Researcher: The target is a Nudix hydrolase domain-containing protein from Bacillales. Its site spans several strands, nearby loops and short stretches of helix, and the binder is an 83-residue minibinder.

Target: MKHSGRVIILENDHVLLIKRTKKEQVYYVFPGGKAEAGETPEMTAIREAYEELGVQVELETCFFELDFNGVRQFYYLASITGGVLGTGTAEEFTTGEGTYELVWVHIPELGNHPVVPLEVVEKLVK

Starting binder: MEELIKLSREEAAEYLKEEGIDIPAEGFKIQLFKQKGDVLTFSAYAPSPENPDDEDDFLFVYVYLTVDGEFVDVGLEPSPKFQ

Structure prediction before any mutation:
Amino acid sequence: MKHSGRVIILENDHVLLIKRTKKEQVYYVFPGGKAEAGETPEMTAIREAYEELGVQVELETCFFELDFNGVRQFYYLASITGGVLGTGTAEEFTTGEGTYELVWVHIPELGNHPVVPLEVVEKLVK
Amino acid sequence: MEELIKLSREEAAEYLKEEGIDIPAEGFKIQLFKQKGDVLTFSAYAPSPENPDDEDDFLFVYVYLTVDGEFVDVGLEPSPKFQ
Repeated sequence: MKHSGRVIILENDHVLLIKRTKKEQVYYVFPGGKAEAGETPEMTAIREAYEELGVQVELETCFFELDFNGVRQFYYLASITGGVLGTGTAEEFTTGEGTYELVWVHIPELGNHPVVPLEVVEKLVK
Repeated sequence: MEELIKLSREEAAEYLKEEGIDIPAEGFKIQLFKQKGDVLTFSAYAPSPENPDDEDDFLFVYVYLTVDGEFVDVGLEPSPKFQ
């Protein structure tokens, strides 16, 4: 089974998300992505945090796991331990056009945003 | 006592198919996005048909029902009428 690793970074009752704008649609995802060959989900989450956000992170616990679209996805609570947020070097291109923007979203207001995945949002807003 | 209706994946796929969007029901996840008056807005998302292997590429759709479950509208972006 393919795996992915993502991070949940919390500060001041806000969570760090990536806002994607693609054509006429806007939605939000957690930083992270697919594992590379030989990576554990933890290694993936740490690497993707560096690539997408420009930060070093320490993983605290696996907050949630789910299967989606043939991929086992792991979501880790994480804290920033180094780097400079917003200096990520990964440039992601898809076959479609789009933009990516880092945003802090107030956790009680997550239900008012189109955030993927629903299950993680539901657990965060409890 | 009030109990909000729910939108099933099968219902969402059917409404979308009638609007020319042919995505299988099992591909959707659906959430109640908001309620304004007697109208419920459900957001639904699925892997993008154009790039289904990209974990960050999704198709979002919005389905509007009355609190009694009657169909109002469906679209690819939030409707100004129900914001």

Modeller: The structures and outcomes here are all computed rather than measured, so read every effect on binding as a prediction.

Researcher: True or false: swapping the binder's glutamate 77 to tyrosine would cost it some binding.

Modeller: False; predicted binding is retained. Glu77 sits in a loop near the target's Glu24, a like charge. Tyrosine removes that pairing and rests against target Glu24 and Gln25, but with no clear benefit, so the starting design remains the running best.

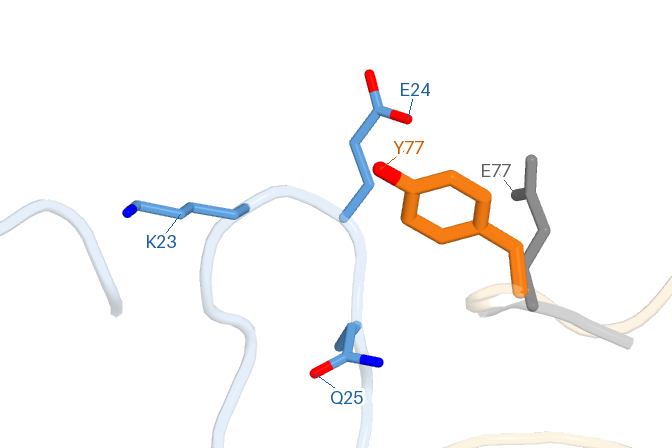
Glutamate 77 to tyrosine, with the old side chain gray, the new one orange, and target Lys23, Glu24 and Gln25 blue. Dashes in these pictures mark polar contacts in a single prediction; some don't hold up in repeat predictions, and the text doesn't count them.

Researcher: In which direction does glutamate 77 to aspartate shift affinity?

Modeller: Neither; predicted affinity is about unchanged. Aspartate is shorter but still puts a negative charge near target Glu24. Glu77 stays for now.

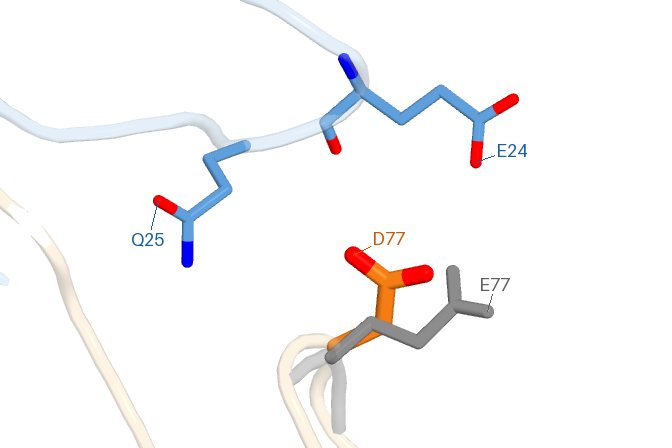
Glutamate 77 to aspartate, beside target Glu24 and Gln25.

Researcher: Would you keep or drop the aspartate 73 to serine variant?

Modeller: Either way; modelled binding doesn't shift. This position is on the binder's fourth strand, and neither side chain makes lasting contact with the target. The swap isn't carried forward.

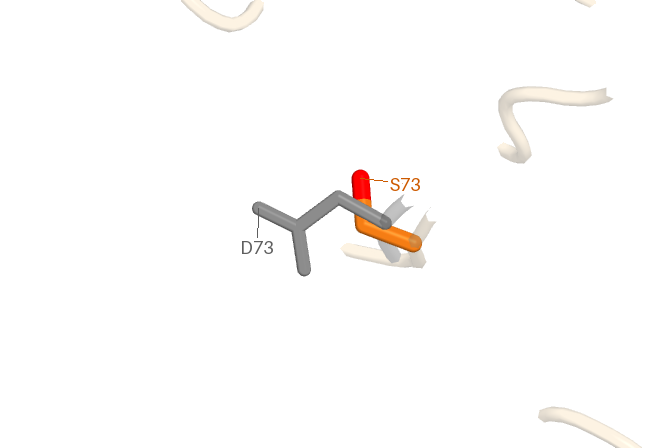
Aspartate 73 to serine, with no target residue near enough to draw.

Researcher: Is the glutamate 50 to glutamine variant a stronger or weaker binder than the running best?

Modeller: Neither; it is predicted to be about on par. In this design the loop residue Glu50 only grazes target Lys22, and neutral glutamine finds no regular partner, so there is probably little to lose. Glu50 stays.

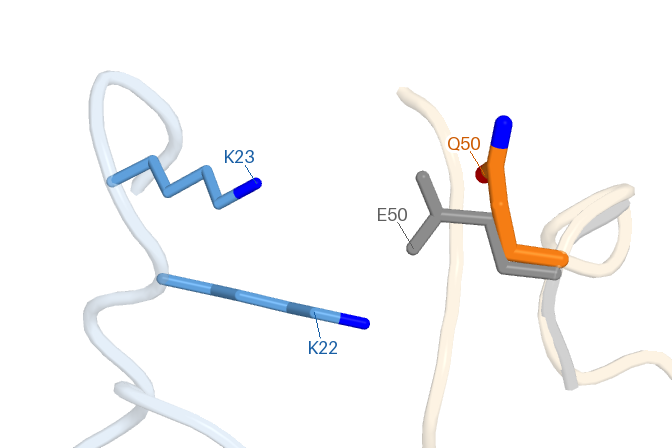
Glutamate 50 to glutamine, near target Lys22 and Lys23.

Researcher: True or false: glutamate 77 to isoleucine would cost some binding.

Modeller: False; it gains predicted binding and becomes the running best. Isoleucine lies against target Glu24, replacing a like-charge pairing with nonpolar contact. Charge removal can't be the whole explanation, because tyrosine removes it too. Perhaps the compact, branched side chain suits this loop better.

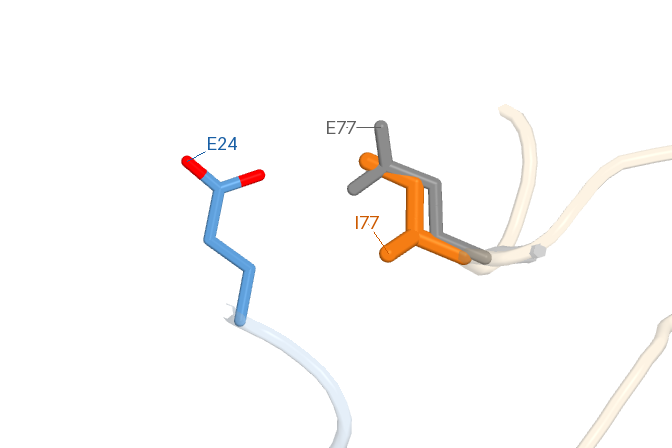
Glutamate 77 to isoleucine, beside target Glu24.

Researcher: Predict which way glutamate 55 to aspartate moves affinity.

Modeller: Neither way; computed affinity holds about level. From its loop, Glu55 forms a salt bridge with target Arg6, leans on Lys34 and hydrogen-bonds to Ser4. Aspartate keeps the first two and trades the Ser4 bond for a backbone hydrogen bond to Arg6, while binder Tyr45 loses its packing against target Leu118. The preserved charge may be what counts. Glu55 stays.

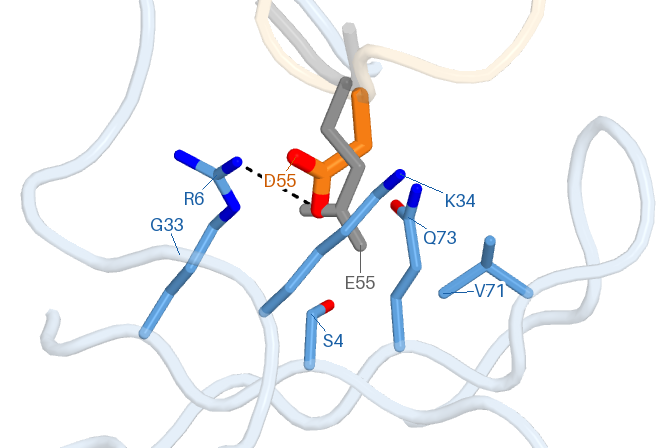
Glutamate 55 to aspartate, among target Ser4, Arg6, Lys34 and Gln73.

Researcher: Keep or drop phenylalanine 58 to methionine?

Modeller: Keep it; predicted binding improves, making this the running best. On the third strand, both residues nestle against target Tyr27, Phe68 and Val116 and make a backbone hydrogen bond to Tyr27. Elsewhere, binder Glu50 gains a salt bridge to target Lys22 and binder Glu55 a hydrogen bond to target Gln73, while binder Pro52 loses its backbone bond to target Asn69. Flexible methionine may fit this hydrophobic patch more easily and let the adjoining loop resettle.

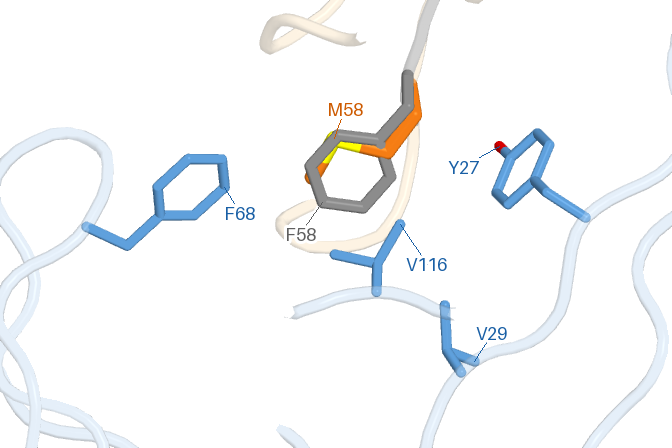
Phenylalanine 58 to methionine, with target Tyr27, Val29, Phe68 and Val116.

Researcher: Take alanine 12 to isoleucine, phenylalanine 33 to leucine and phenylalanine 60 to tryptophan together. Stronger or weaker than the running best?

Modeller: Stronger in the prediction, and all three carry forward. Position 12, in the first helix, has no lasting target contact before or after. On the first strand, Leu33 keeps phenylalanine's contacts with target Asn112 and His113 but gives up Pro114. On the third, Trp60 keeps the backbone bond to target Gln25 and the packing against Tyr27, Pro114 and Val116, and its larger ring also reaches Val115. That reach may help, but no single swap can take the credit.

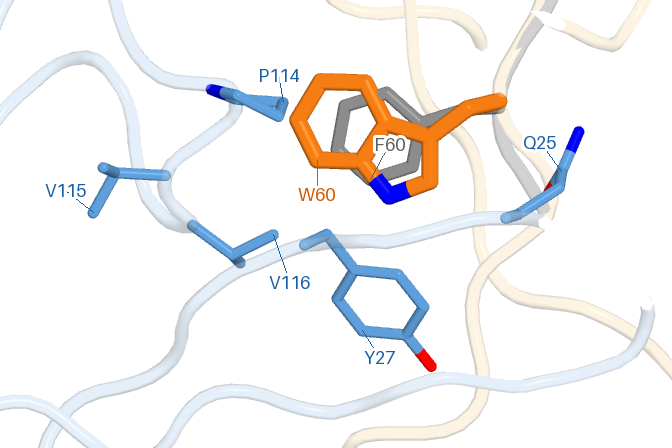
Phenylalanine 60 to tryptophan, with target Gln25, Tyr27, Pro114, Val115 and Val116.

Researcher: True or false: isoleucine 30 to phenylalanine would cost some binding.

Modeller: True, a great deal of predicted binding is lost, so Ile30 stays. Either residue on this first strand only brushes target Leu118, though with phenylalanine binder Leu33 loses contact with target His113. The contacts hardly explain so large a drop. The bulky ring may disturb the binder's own packing.

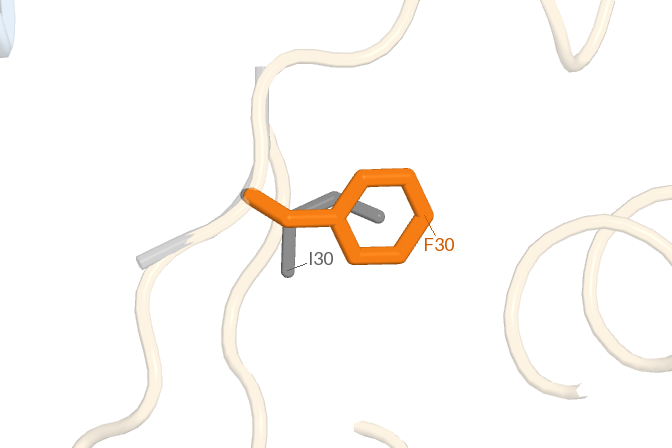
Isoleucine 30 to phenylalanine, with no target residue close enough to show.

Researcher: Which way does lysine 29 to tyrosine shift affinity?

Modeller: Downward; affinity is expected to drop. Lys29, also on the first strand, lies along target Phe68, Leu118 and Glu119 and forms a salt bridge with Glu119. Tyrosine retains only the Phe68 contact, and its ring apparently can't make up for the lost charge pair and packing. Lys29 stays.

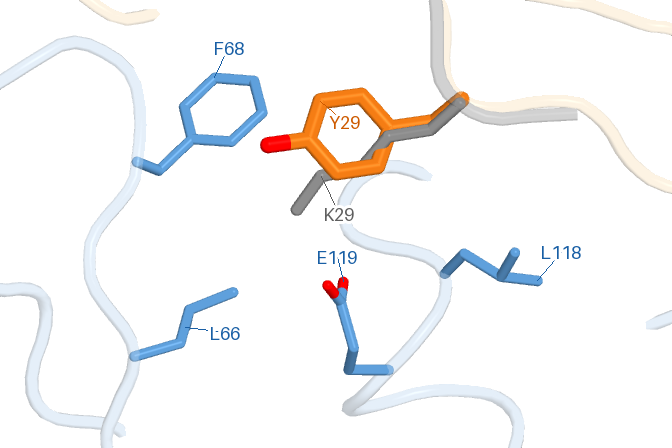
Lysine 29 to tyrosine, near target Leu66, Phe68, Leu118 and Glu119.

Researcher: Would you keep the serine 43 to alanine variant or drop it?

Modeller: Keep it; modelled binding improves, and it becomes the running best. Neither residue at this second-strand position steadily touches the target, so contacts don't explain the gain. Possibly a small nonpolar side chain suits its surroundings better than a hydroxyl.

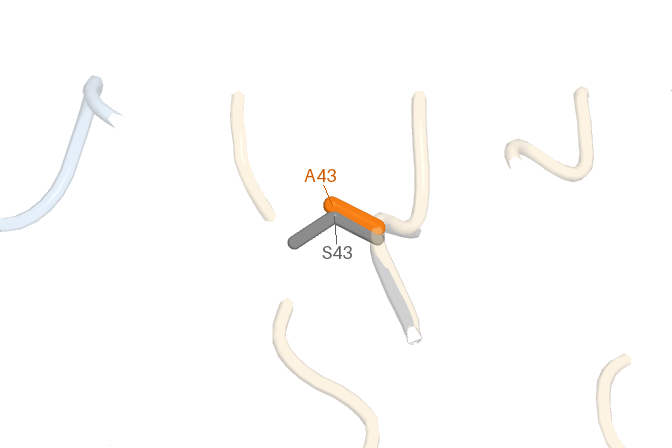
Serine 43 to alanine, with no target residue within drawing range.

Researcher: Is the tryptophan 60 to tyrosine variant stronger or weaker than the running best?

Modeller: Far weaker, by prediction. Tyrosine keeps the backbone bond to target Gln25 and most of the packing, but no longer reaches Val115. Binder Gln31 loses its hydrogen bond to the backbone of target Gly111, and binder Leu33 comes away from target Asn112 and His113. Binder Leu76 gains contact with target Gln25, but binder Asp56 now sits near a like charge, target Glu52. Tryptophan's broad ring seems to help seat the neighbouring contacts, and it stays.

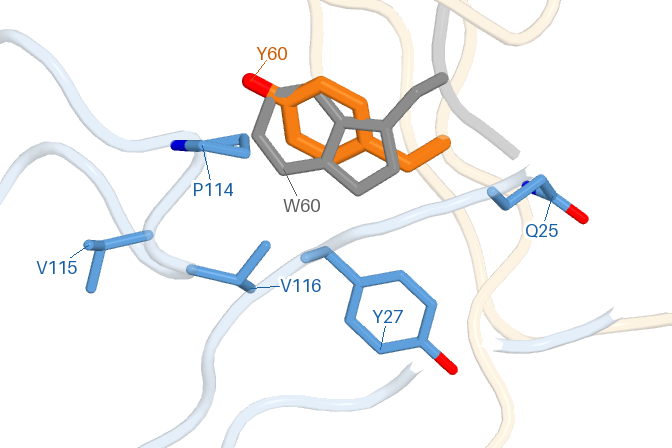
Tryptophan 60 to tyrosine, with target Gln25, Tyr27, Pro114, Val115 and Val116.

Researcher: True or false: aspartate 57 to arginine would cost the binder some of its binding.

Modeller: False; computed binding is retained. The loop residue Asp57 touches target Lys22 and forms a salt bridge with it. Arginine keeps the touch, loses the bridge and brings positive charge near target Lys23. Binder Glu50 also loses its bridge to target Lys22, and binder Glu55 its bond to target Gln73. The contacts don't explain why this is tolerated. Asp57 stays.

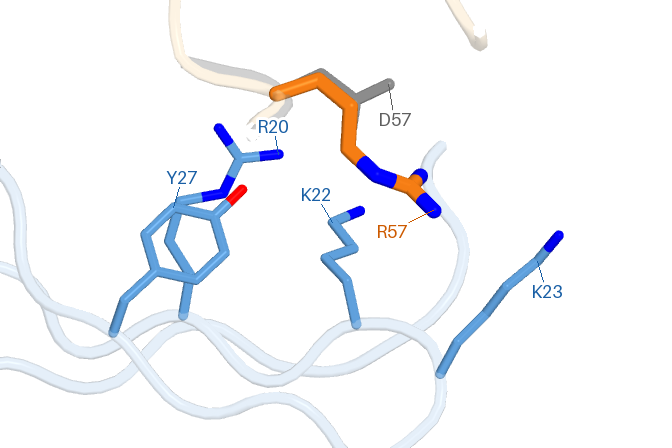
Aspartate 57 to arginine, near target Arg20, Lys22, Lys23 and Tyr27.

Researcher: Predict the direction of the affinity shift for lysine 29 to arginine.

Modeller: Neither direction; expected affinity is about the same. Like lysine, arginine lies against target Phe68 and Glu119 and bridges to Glu119. Set beside the tyrosine variant, this suggests the position calls for a long, positive side chain. The running best keeps Lys29.

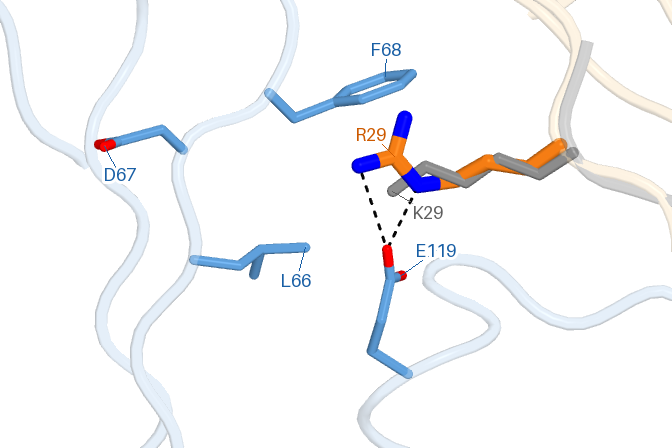
Lysine 29 to arginine, near target Leu66, Asp67, Phe68 and Glu119.

Researcher: And asparagine 51 to aspartate: keep or drop?

Modeller: Either way; predicted binding hardly moves. Both loop residues only skim target Lys22. The added negative charge makes no salt bridge, and binder Glu50 loses its own to that lysine. Asn51 stays.

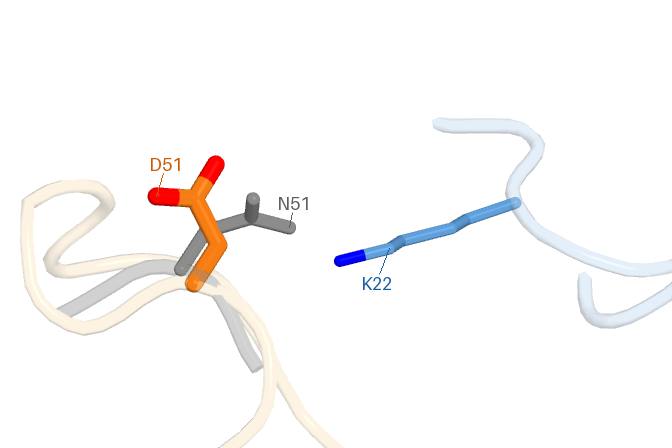
Asparagine 51 to aspartate, beside target Lys22.

Researcher: Does tyrosine 45 to phenylalanine give a stronger or weaker binder than the running best?

Modeller: A much weaker one in the prediction. Both rings reach from the second strand to target Phe68 and Val116, but only tyrosine has the hydroxyl that hydrogen-bonds to the backbone of target Leu118. Binder Gln31 also loses its bond to target Gly111, and the acidic loop's packing shifts. New backbone bonds from binder Pro52 and Asp53 to target Asn69 and Lys34 don't compensate. The hydroxyl probably anchors the ring and satisfies a backbone polar group amid hydrophobic neighbours. Tyr45 stays.

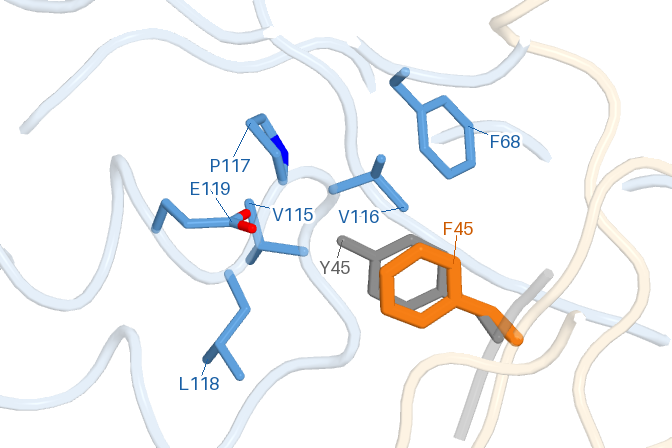
Tyrosine 45 to phenylalanine, with target Phe68, Val116, Pro117 and Leu118.

Researcher: True or false: aspartate 56 to glycine would cost some binding.

Modeller: True, and the predicted loss is large. From its loop, Asp56 forms a salt bridge with target Arg6 and fits against Arg20 and Val29. Glycine keeps only the backbone bonds to target Arg20 and Tyr27. Binder Glu50 and Asp54 also lose their bridges to target Lys22 and Arg20, and binder Glu55 leaves target Lys34. New contacts from binder Gln31, Leu33 and Pro52 don't offset this. The missing carboxylate and glycine's flexibility may both loosen the loop. Asp56 stays.

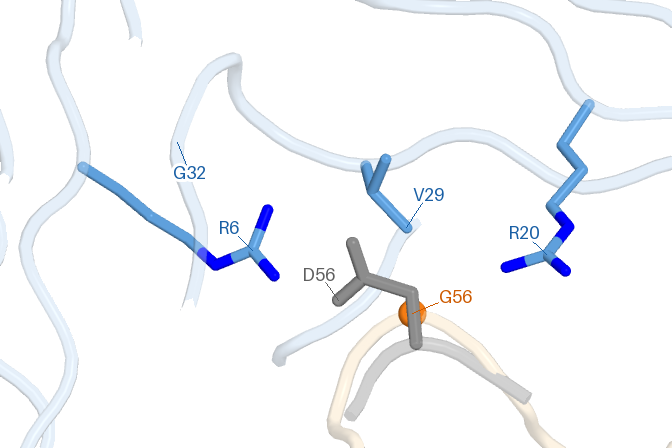
Aspartate 56 to glycine, with target Arg6, Arg20, Val29 and Gly32.

Researcher: Which design comes out best overall?

Modeller: The one carrying Ile12, Leu33, Ala43, Met58, Trp60 and Ile77. It is predicted to bind far better than the start, and its interface is modelled with confidence.

Final binder: MEELIKLSREEIAEYLKEEGIDIPAEGFKIQLLKQKGDVLTFAAYAPSPENPDDEDDMLWVYVYLTVDGEFVDVGLIPSPKFQ

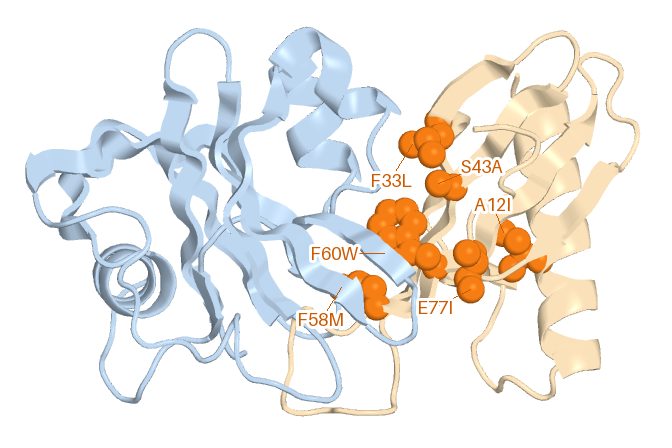
The whole final complex, with the target pale blue, the binder pale orange and side chains that differ from the start as orange spheres.

Researcher: So what does this target want from a binder?

Modeller: The predictions favor strands that cover the hydrophobic surface formed by target Tyr27, Phe68 and Pro114 through Val116. On the binder, that means flexible methionine at 58, broad tryptophan at 60, and tyrosine at 45 with its hydroxyl bonded to the target backbone. They also favor two charge pairs: aspartate at 56, within an acidic loop, facing target Arg6, and lysine or arginine at 29 facing target Glu119. Isoleucine is preferred at binder position 77 and alanine at 43, for less certain reasons.

The swaps at binder positions 50, 51, 55, 57 and 73 make little predicted difference, so not every salt bridge appears essential. What the predictions advise against is a smaller tyrosine ring at 60, removing the hydroxyl at 45, stripping the side chain from 56, trading the positive charge at 29 for an aromatic ring, and putting bulky phenylalanine at 30, even though that position scarcely meets the target.